Mutations in an antibody Fv designed against a DUF2508 family protein

The starting design is an antibody Fv with no reliably predicted position on its target, a DUF2508 family protein from Amedibacillus dolichus. All structures and effects on binding are computed rather than measured.

Target sequence: MLTLSAETKALLQSYEADLRTLDQQLSKVEQLIAQGMEKEELSYMKLHIRYMKEHIQNQRRCCLSML

Starting design: VH: QVQLVQSGAEVKKPGSSVKVSCKASGGTFSDSAISWVRQAPGQGLEWMGGIDLKKGTINYAQKFQGRVTITADESTSTAYMELSSLRSEDTAVYYCARGGPYRFSGALAYWGRGTLVTVSS VL: DIQMTQSPSTLSASVGDRVTITCRASEGIRFSLAWYQQKPGKAPKLLIYKAFLQQSGVPSRFSGSRSGTEFTLTISSLQPDDFATYYCQQDKSTPFTFGGGTKVEIK

The predicted pose of the binder on its target:
Amino acid sequence: MLTLSAETKALLQSYEADLRTLDQQLSKVEQLIAQGMEKEELSYMKLHIRYMKEHIQNQRRCCLSML
Amino acid sequence: QVQLVQSGAEVKKPGSSVKVSCKASGGTFSDSAISWVRQAPGQGLEWMGGIDLKKGTINYAQKFQGRVTITADESTSTAYMELSSLRSEDTAVYYCARGGPYRFSGALAYWGRGTLVTVSS
Amino acid sequence: DIQMTQSPSTLSASVGDRVTITCRASEGIRFSLAWYQQKPGKAPKLLIYKAFLQQSGVPSRFSGSRSGTEFTLTISSLQPDDFATYYCQQDKSTPFTFGGGTKVEIK
Repeated sequence: MLTLSAETKALLQSYEADLRTLDQQLSKVEQLIAQGMEKEELSYMKLHIRYMKEHIQNQRRCCLSML
Repeated sequence: QVQLVQSGAEVKKPGSSVKVSCKASGGTFSDSAISWVRQAPGQGLEWMGGIDLKKGTINYAQKFQGRVTITADESTSTAYMELSSLRSEDTAVYYCARGGPYRFSGALAYWGRGTLVTVSS
Repeated sequence: DIQMTQSPSTLSASVGDRVTITCRASEGIRFSLAWYQQKPGKAPKLLIYKAFLQQSGVPSRFSGSRSGTEFTLTISSLQPDDFATYYCQQDKSTPFTFGGGTKVEIK
């Protein structure tokens, strides 16, 4: 039976917190787009946020694979 | 895990020059943009200039134009800032700093620890 | 050059307070605005980029917002670790100028 160390649990929790933050930021960008504000730059921001989410998800997968 | 390691503290006479180094590790150096930012004792942050290695461009704040030279050596992953004709008001901590990955923003995600340059007679 | 006018220069607050720091750009910079935290003897730490995007590892109590050329950093519930000096910086065009700073002190 595998158990997570305190350090590993804290690291995974930090990844989950970062993903929640990026989801909130994505929602805010979508709201601004719906309001008609600077659509081109905001669309670029959406793409970047999705890119960073994938990066963090990959870091989390890598962390889990070392257990 | 980008790290920026700066050269050590220096004491200089007025009228001389100083050259501060900033060695980068982690990430891809040739895709990076390195900024130099200084902070006099008890004062705020002041952007001096930067080098964009991907674009091959160098920009200086007008206040430092003619006195500052920013260079980089890709073979050693090291950026340099040289400030000439030093005066006592140039006493400050000099930081190198680098943008985050993906070129999305010019915000400075990684900072060196700073190099104290003291100019005194 | 784009001037960044930051206010207040000093702010006294208690743990648990909601803290708001303002930075105004002298011309339009869209979302090209970053916020940094600096403690004595340390290099600045990036908190917010693109006006409201939180840097990795930064607590969720830090948020940014924009209204035209006015930008705000908010700390929703001030913690002991948050007593520091805060700077804004525009990264729209060189020179990438900083605001004058806001020192957040214990009341």

Numbering is sequential along each chain and follows no antibody scheme. Binder residues are labelled VH or VL.

Candidate 1. VL Y to T at position 49 and L to S at position 53 together give a predicted setback. Both put small polar groups in place of larger, more hydrophobic ones, in the framework and CDR-L2 respectively. Neither design has a dependable pose, so contacts cannot explain the result. The starting design is kept.

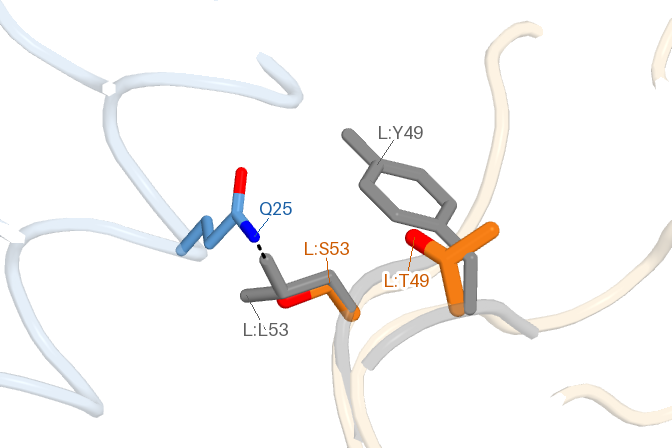
VL Y to T at position 49 and L to S at position 53 with target Q25, the old binder laid onto the new pose (old side chains gray, new orange, target residues blue). Throughout, dashed lines are the polar contacts of just the one model drawn; the text counts only contacts that most of the models share.

Candidate 2. For this binder, VH Y to F at position 102 is predicted to help binding. The Fv now takes a defined pose, with this CDR-H3 ring against target M52 and H55. Removing the hydroxyl plausibly suits the nonpolar methionine. The mutation is carried forward.

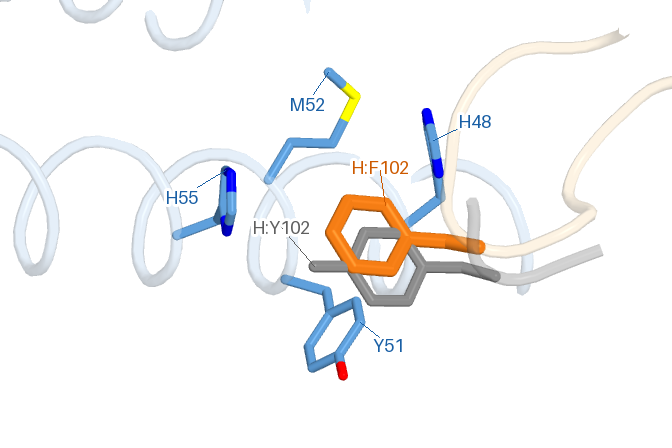
VH Y to F at position 102, with target H48, Y51, M52 and H55.

Candidate 3. Carrying VL F to W at position 52 and Q to L at position 54, the binder has a stronger predicted interaction than the best design so far. In CDR-L2, VL W52 keeps contact with target K28, V29 and M45 and exchanges L32 for Q25. VL L54 preserves packing against target T21 and a backbone hydrogen bond to Q25, while VL S56 loses its hydrogen bond to target D18. The broader indole may cover the helix better, although neither mutation is isolated. Both are kept.

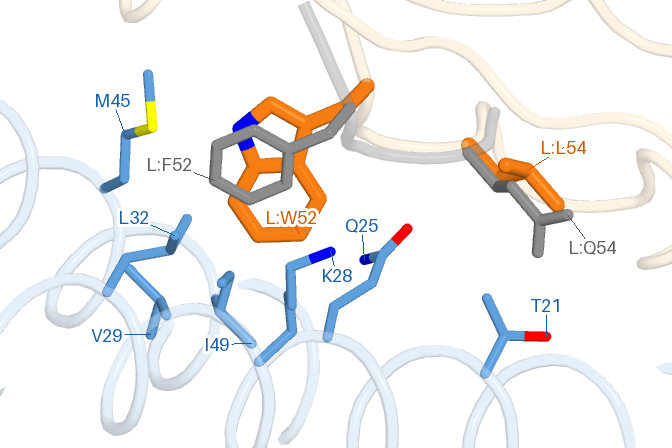
VL F to W at position 52 and Q to L at position 54, with target T21, Q25, K28, V29, L32, M45 and I49.

Candidate 4. With VL F to Y at position 31 and S to T at position 56, predicted affinity rises above that of the best design so far. The CDR-L1 ring still lies against target E38, E41, L42 and M45, and adds a hydrogen bond to E38. VL T56 rests on target D18 and I56, which serine only grazed, and VH F102 regains contact with target H55. Either the added hydroxyl or the added methyl could be responsible. Both mutations are retained.

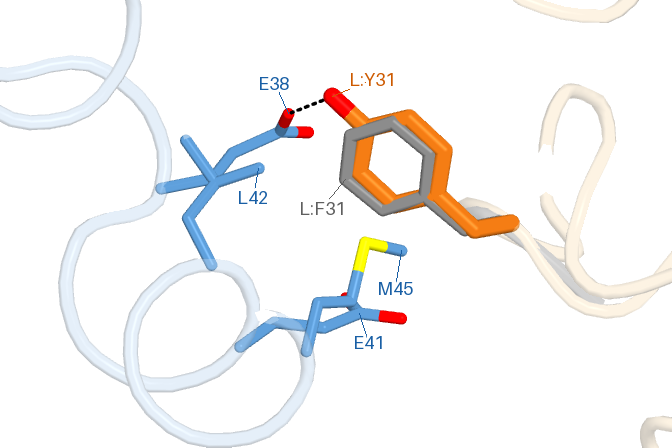
VL F to Y at position 31, with target E38, E41, L42 and M45.

Candidate 5. VH F to I at position 102 and F to W at position 104 amount to a predicted setback. VH I102 meets target H48 instead of M52 and H55, and VH W104 keeps target M45 and H48 but loses Y44. VL T56 also leaves target I56. The two phenylalanines appear to fit this helical face better, and they stay.

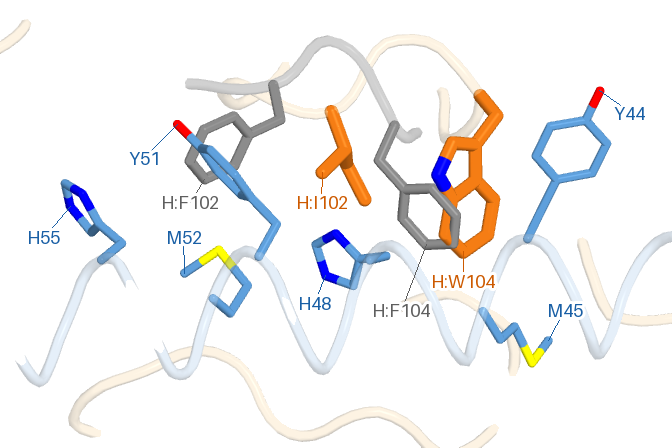
VH F to I at position 102 and F to W at position 104, with target Y44, M45, H48, Y51, M52 and H55.

Candidate 6. In this binder, VL Y to M at position 31, K to I at position 50 and T to I at position 56 are predicted to hinder binding severely. No reliable pose remains. Previously, VL Y31 hydrogen-bonded to target E38, VL K50 touched target M45, and VL T56 met target D18 and I56. Stripping polar groups from a surface facing acidic residues is a possible cause. None is kept.

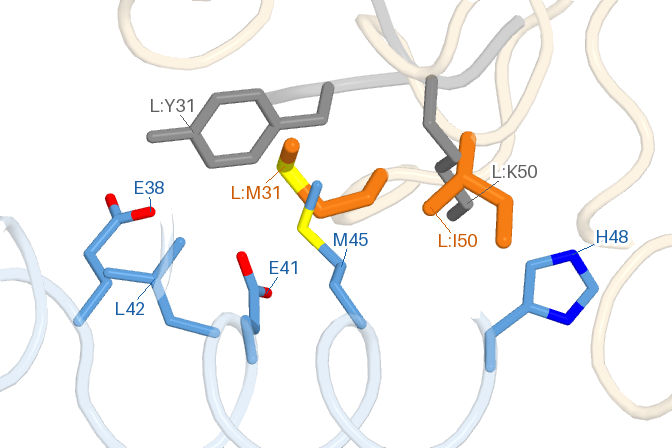
VL Y to M at position 31 and K to I at position 50, with target E38, E41, L42, M45 and H48.

Candidate 7. Carrying VH F to M at position 104 and VL W to N at position 52, the binder has a far weaker modelled interaction than the best design so far. Its placement becomes uncertain. The VH ring had covered target Y44, M45 and H48, and the VL ring target Q25, K28, V29 and M45. A flexible chain and a small amide probably cannot replace those flat surfaces. Both mutations are dropped.

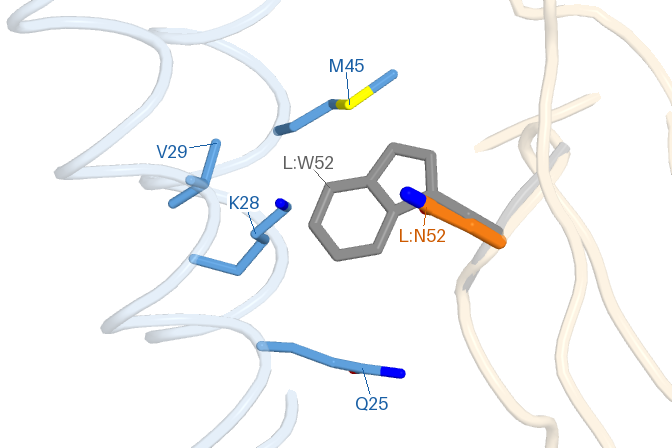
VL W to N at position 52, laid onto the earlier design's pose, with target Q25, K28, V29 and M45.

Candidate 8. With VH F to Y at position 102 and VL R to I at position 30, predicted affinity falls far below that of the best design so far. VH Y102 retains target M52 but loses H55. VL I30 cannot form the arginine's salt bridges to target E38 and E41, and VL T56 loses target I56. Either mutation may account for the decline, and neither is adopted.

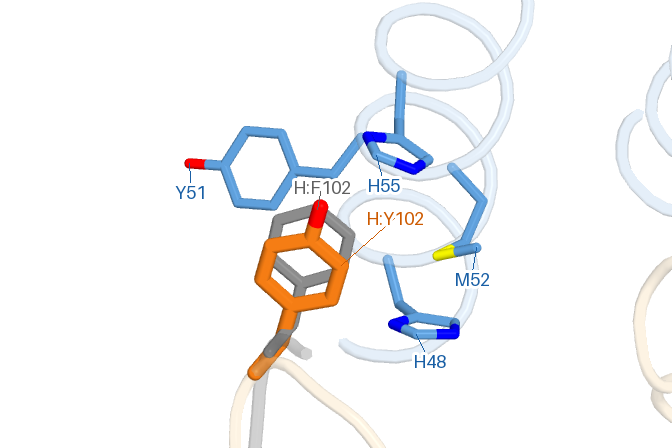
VH F to Y at position 102, with target H48, Y51, M52 and H55.

Candidate 9. VL Y to A at position 49 is a large predicted setback. This framework tyrosine packs against and hydrogen-bonds to target H48, whereas alanine makes no persistent contact. VH F102 also loses target M52 and H55, and VL R30 its salt bridge to target E41, suggesting that the tyrosine helps seat the whole Fv. It stays.

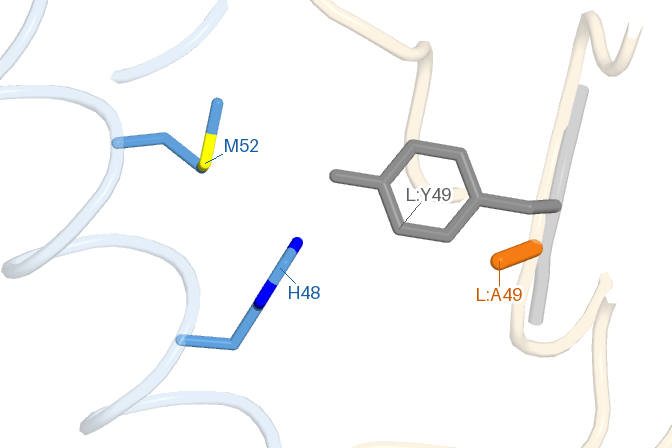
VL Y to A at position 49, with target H48 and M52.

Candidate 10. For this binder, VL R to K at position 30 and W to F at position 52 are expected to hinder binding. VL K30 only brushes target E38, forfeiting the salt bridges, and the smaller VL F52 touches target L32 in place of Q25. The two effects cannot be separated here, and the pair is discarded.

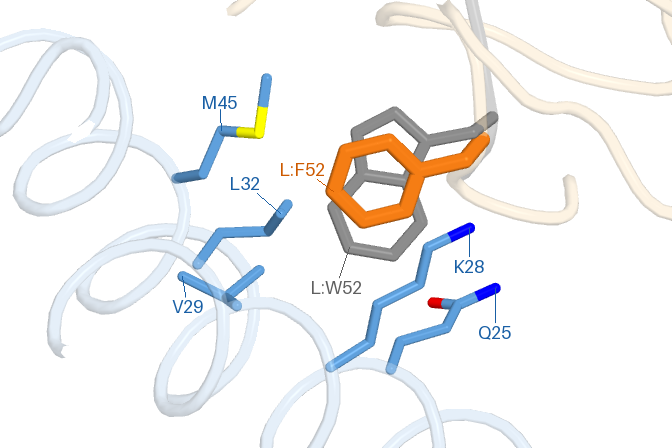
VL W to F at position 52, with target Q25, K28, V29, L32 and M45.

Candidate 11. Carrying VH D to S at position 31, VH G to N at position 106 and VL R to K at position 30, the binder has a stronger computed interaction than the best design so far. Neither VH position steadily touches the target before or after, and VL K30 again gives up the salt bridges to target E38 and E41. The contacts do not explain the gain, but those bridges seem dispensable in this setting. All three mutations are carried forward.

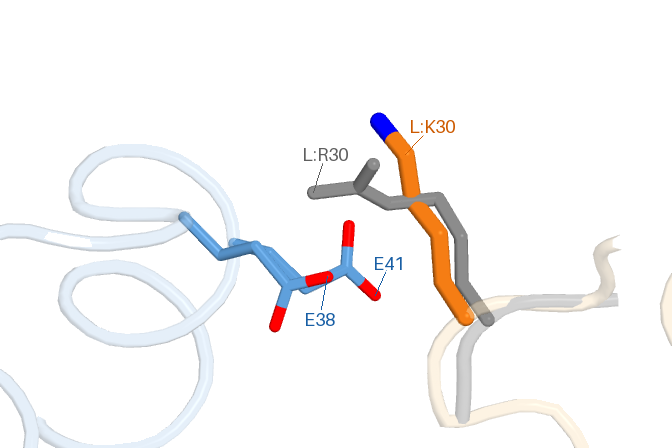
VL R to K at position 30, with target E38 and E41.

Candidate 12. With VH F to Y at position 104 and VL Y to F at position 31, predicted affinity roughly matches that of the best design so far. VL F31 keeps its packing but lacks the hydrogen bond to target E38. VH Y104 retains only target Y44, while VH F102 picks up target Y44, M45 and H48, perhaps compensating. Neither mutation is kept.

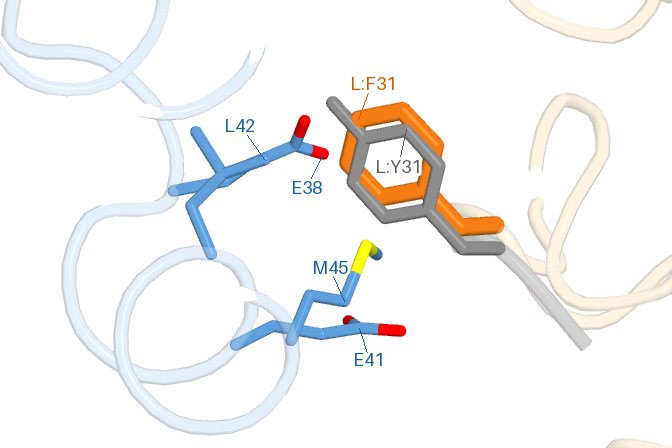
VL Y to F at position 31, with target E38, E41, L42 and M45.

Candidate 13. VL K to R at position 30 and Y to S at position 31 produce a large predicted setback. The Fv no longer has a settled pose. Since earlier designs sit well with the arginine, the likelier cause is removal of the ring lying on target E38, E41, L42 and M45. Both mutations are dropped.

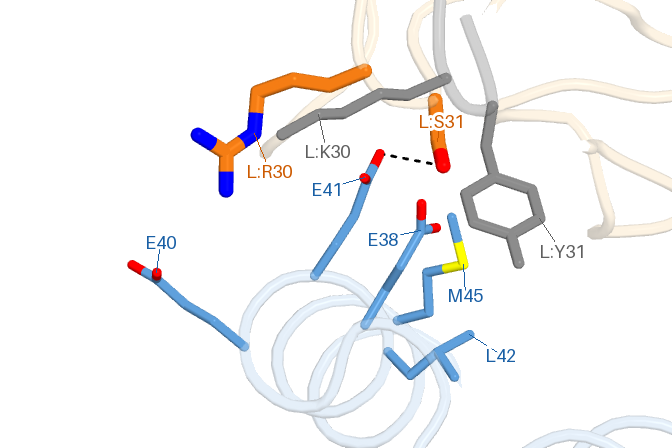
VL K to R at position 30 and Y to S at position 31, with target E38, E40, E41, L42 and M45.

Candidate 14. Here, VH F to L at position 104, VL Y to R at position 49 and VL L to F at position 53 are predicted to hinder binding greatly. The binder cannot be placed reliably. Two rings touching target H48 are removed, and a bulkier side chain replaces the leucine against target Q25, M45 and I49. Candidate 9 makes loss of the tyrosine a plausible contributor. None is retained.

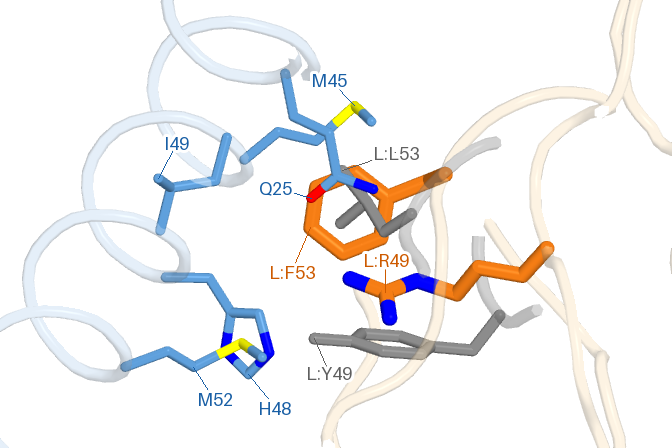
VL Y to R at position 49 and L to F at position 53, with target Q25, M45, H48, I49 and M52.

Candidate 15. Carrying VL Y to N at position 31, the binder has a far weaker predicted interaction than the best design so far. VL N31 hydrogen-bonds to target E41 and touches M45, but loses E38 and L42. A hydrogen bond apparently cannot substitute for the ring's coverage. The tyrosine stays.

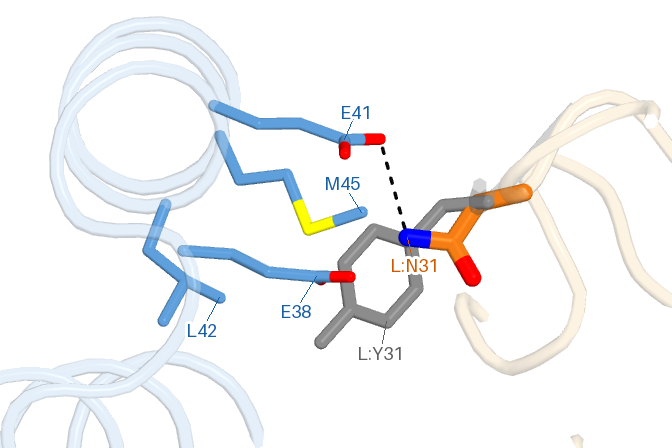
VL Y to N at position 31, with target E38, E41, L42 and M45.

The best design overall is candidate 11, which also carries the mutations of candidates 2, 3 and 4. It has a confidently modelled interface and far better predicted binding than the start.

Final design: VH: QVQLVQSGAEVKKPGSSVKVSCKASGGTFSSSAISWVRQAPGQGLEWMGGIDLKKGTINYAQKFQGRVTITADESTSTAYMELSSLRSEDTAVYYCARGGPFRFSNALAYWGRGTLVTVSS VL: DIQMTQSPSTLSASVGDRVTITCRASEGIKYSLAWYQQKPGKAPKLLIYKAWLLQTGVPSRFSGSRSGTEFTLTISSLQPDDFATYYCQQDKSTPFTFGGGTKVEIK

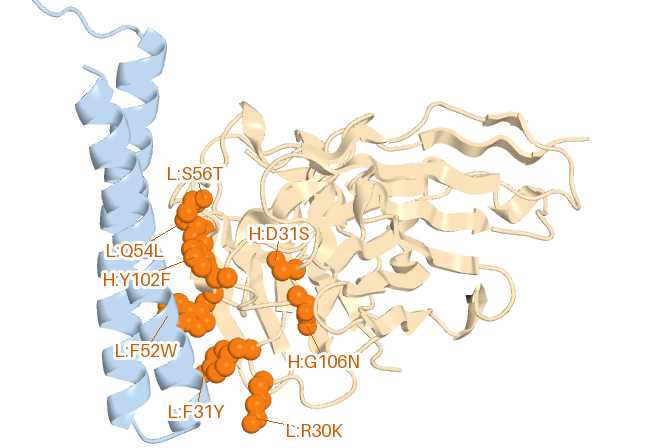
The final complex, with the target pale blue, the binder pale orange and side chains that differ from the start as orange spheres.

The predictions favor aromatic coverage of the target's helices, especially around M45 and H48. In CDR-H3, this means VH F102 on target M52 and H55, and VH F104 on target Y44, M45 and H48. Single mutations most clearly support VH F102, VL Y49 against target H48, and VL Y31 across target E38, E41, L42 and M45, where phenylalanine may also serve. The favored CDR-L2 sets VL W52 and L53 against target Q25 and M45, with VL L54 on target T21 and VL T56 on target D18, although this evidence comes from combined mutations.

Polar contacts complete the modelled interface: VL K50 and R66 form salt bridges with target E41 and E38 respectively, and the VL G57 backbone hydrogen-bonds to target D18. The predictions disfavor replacing the interface rings with small or nonaromatic side chains and, less conclusively, placing isoleucine at the polar VL positions 30, 50 and 56, which face the target's acidic residues.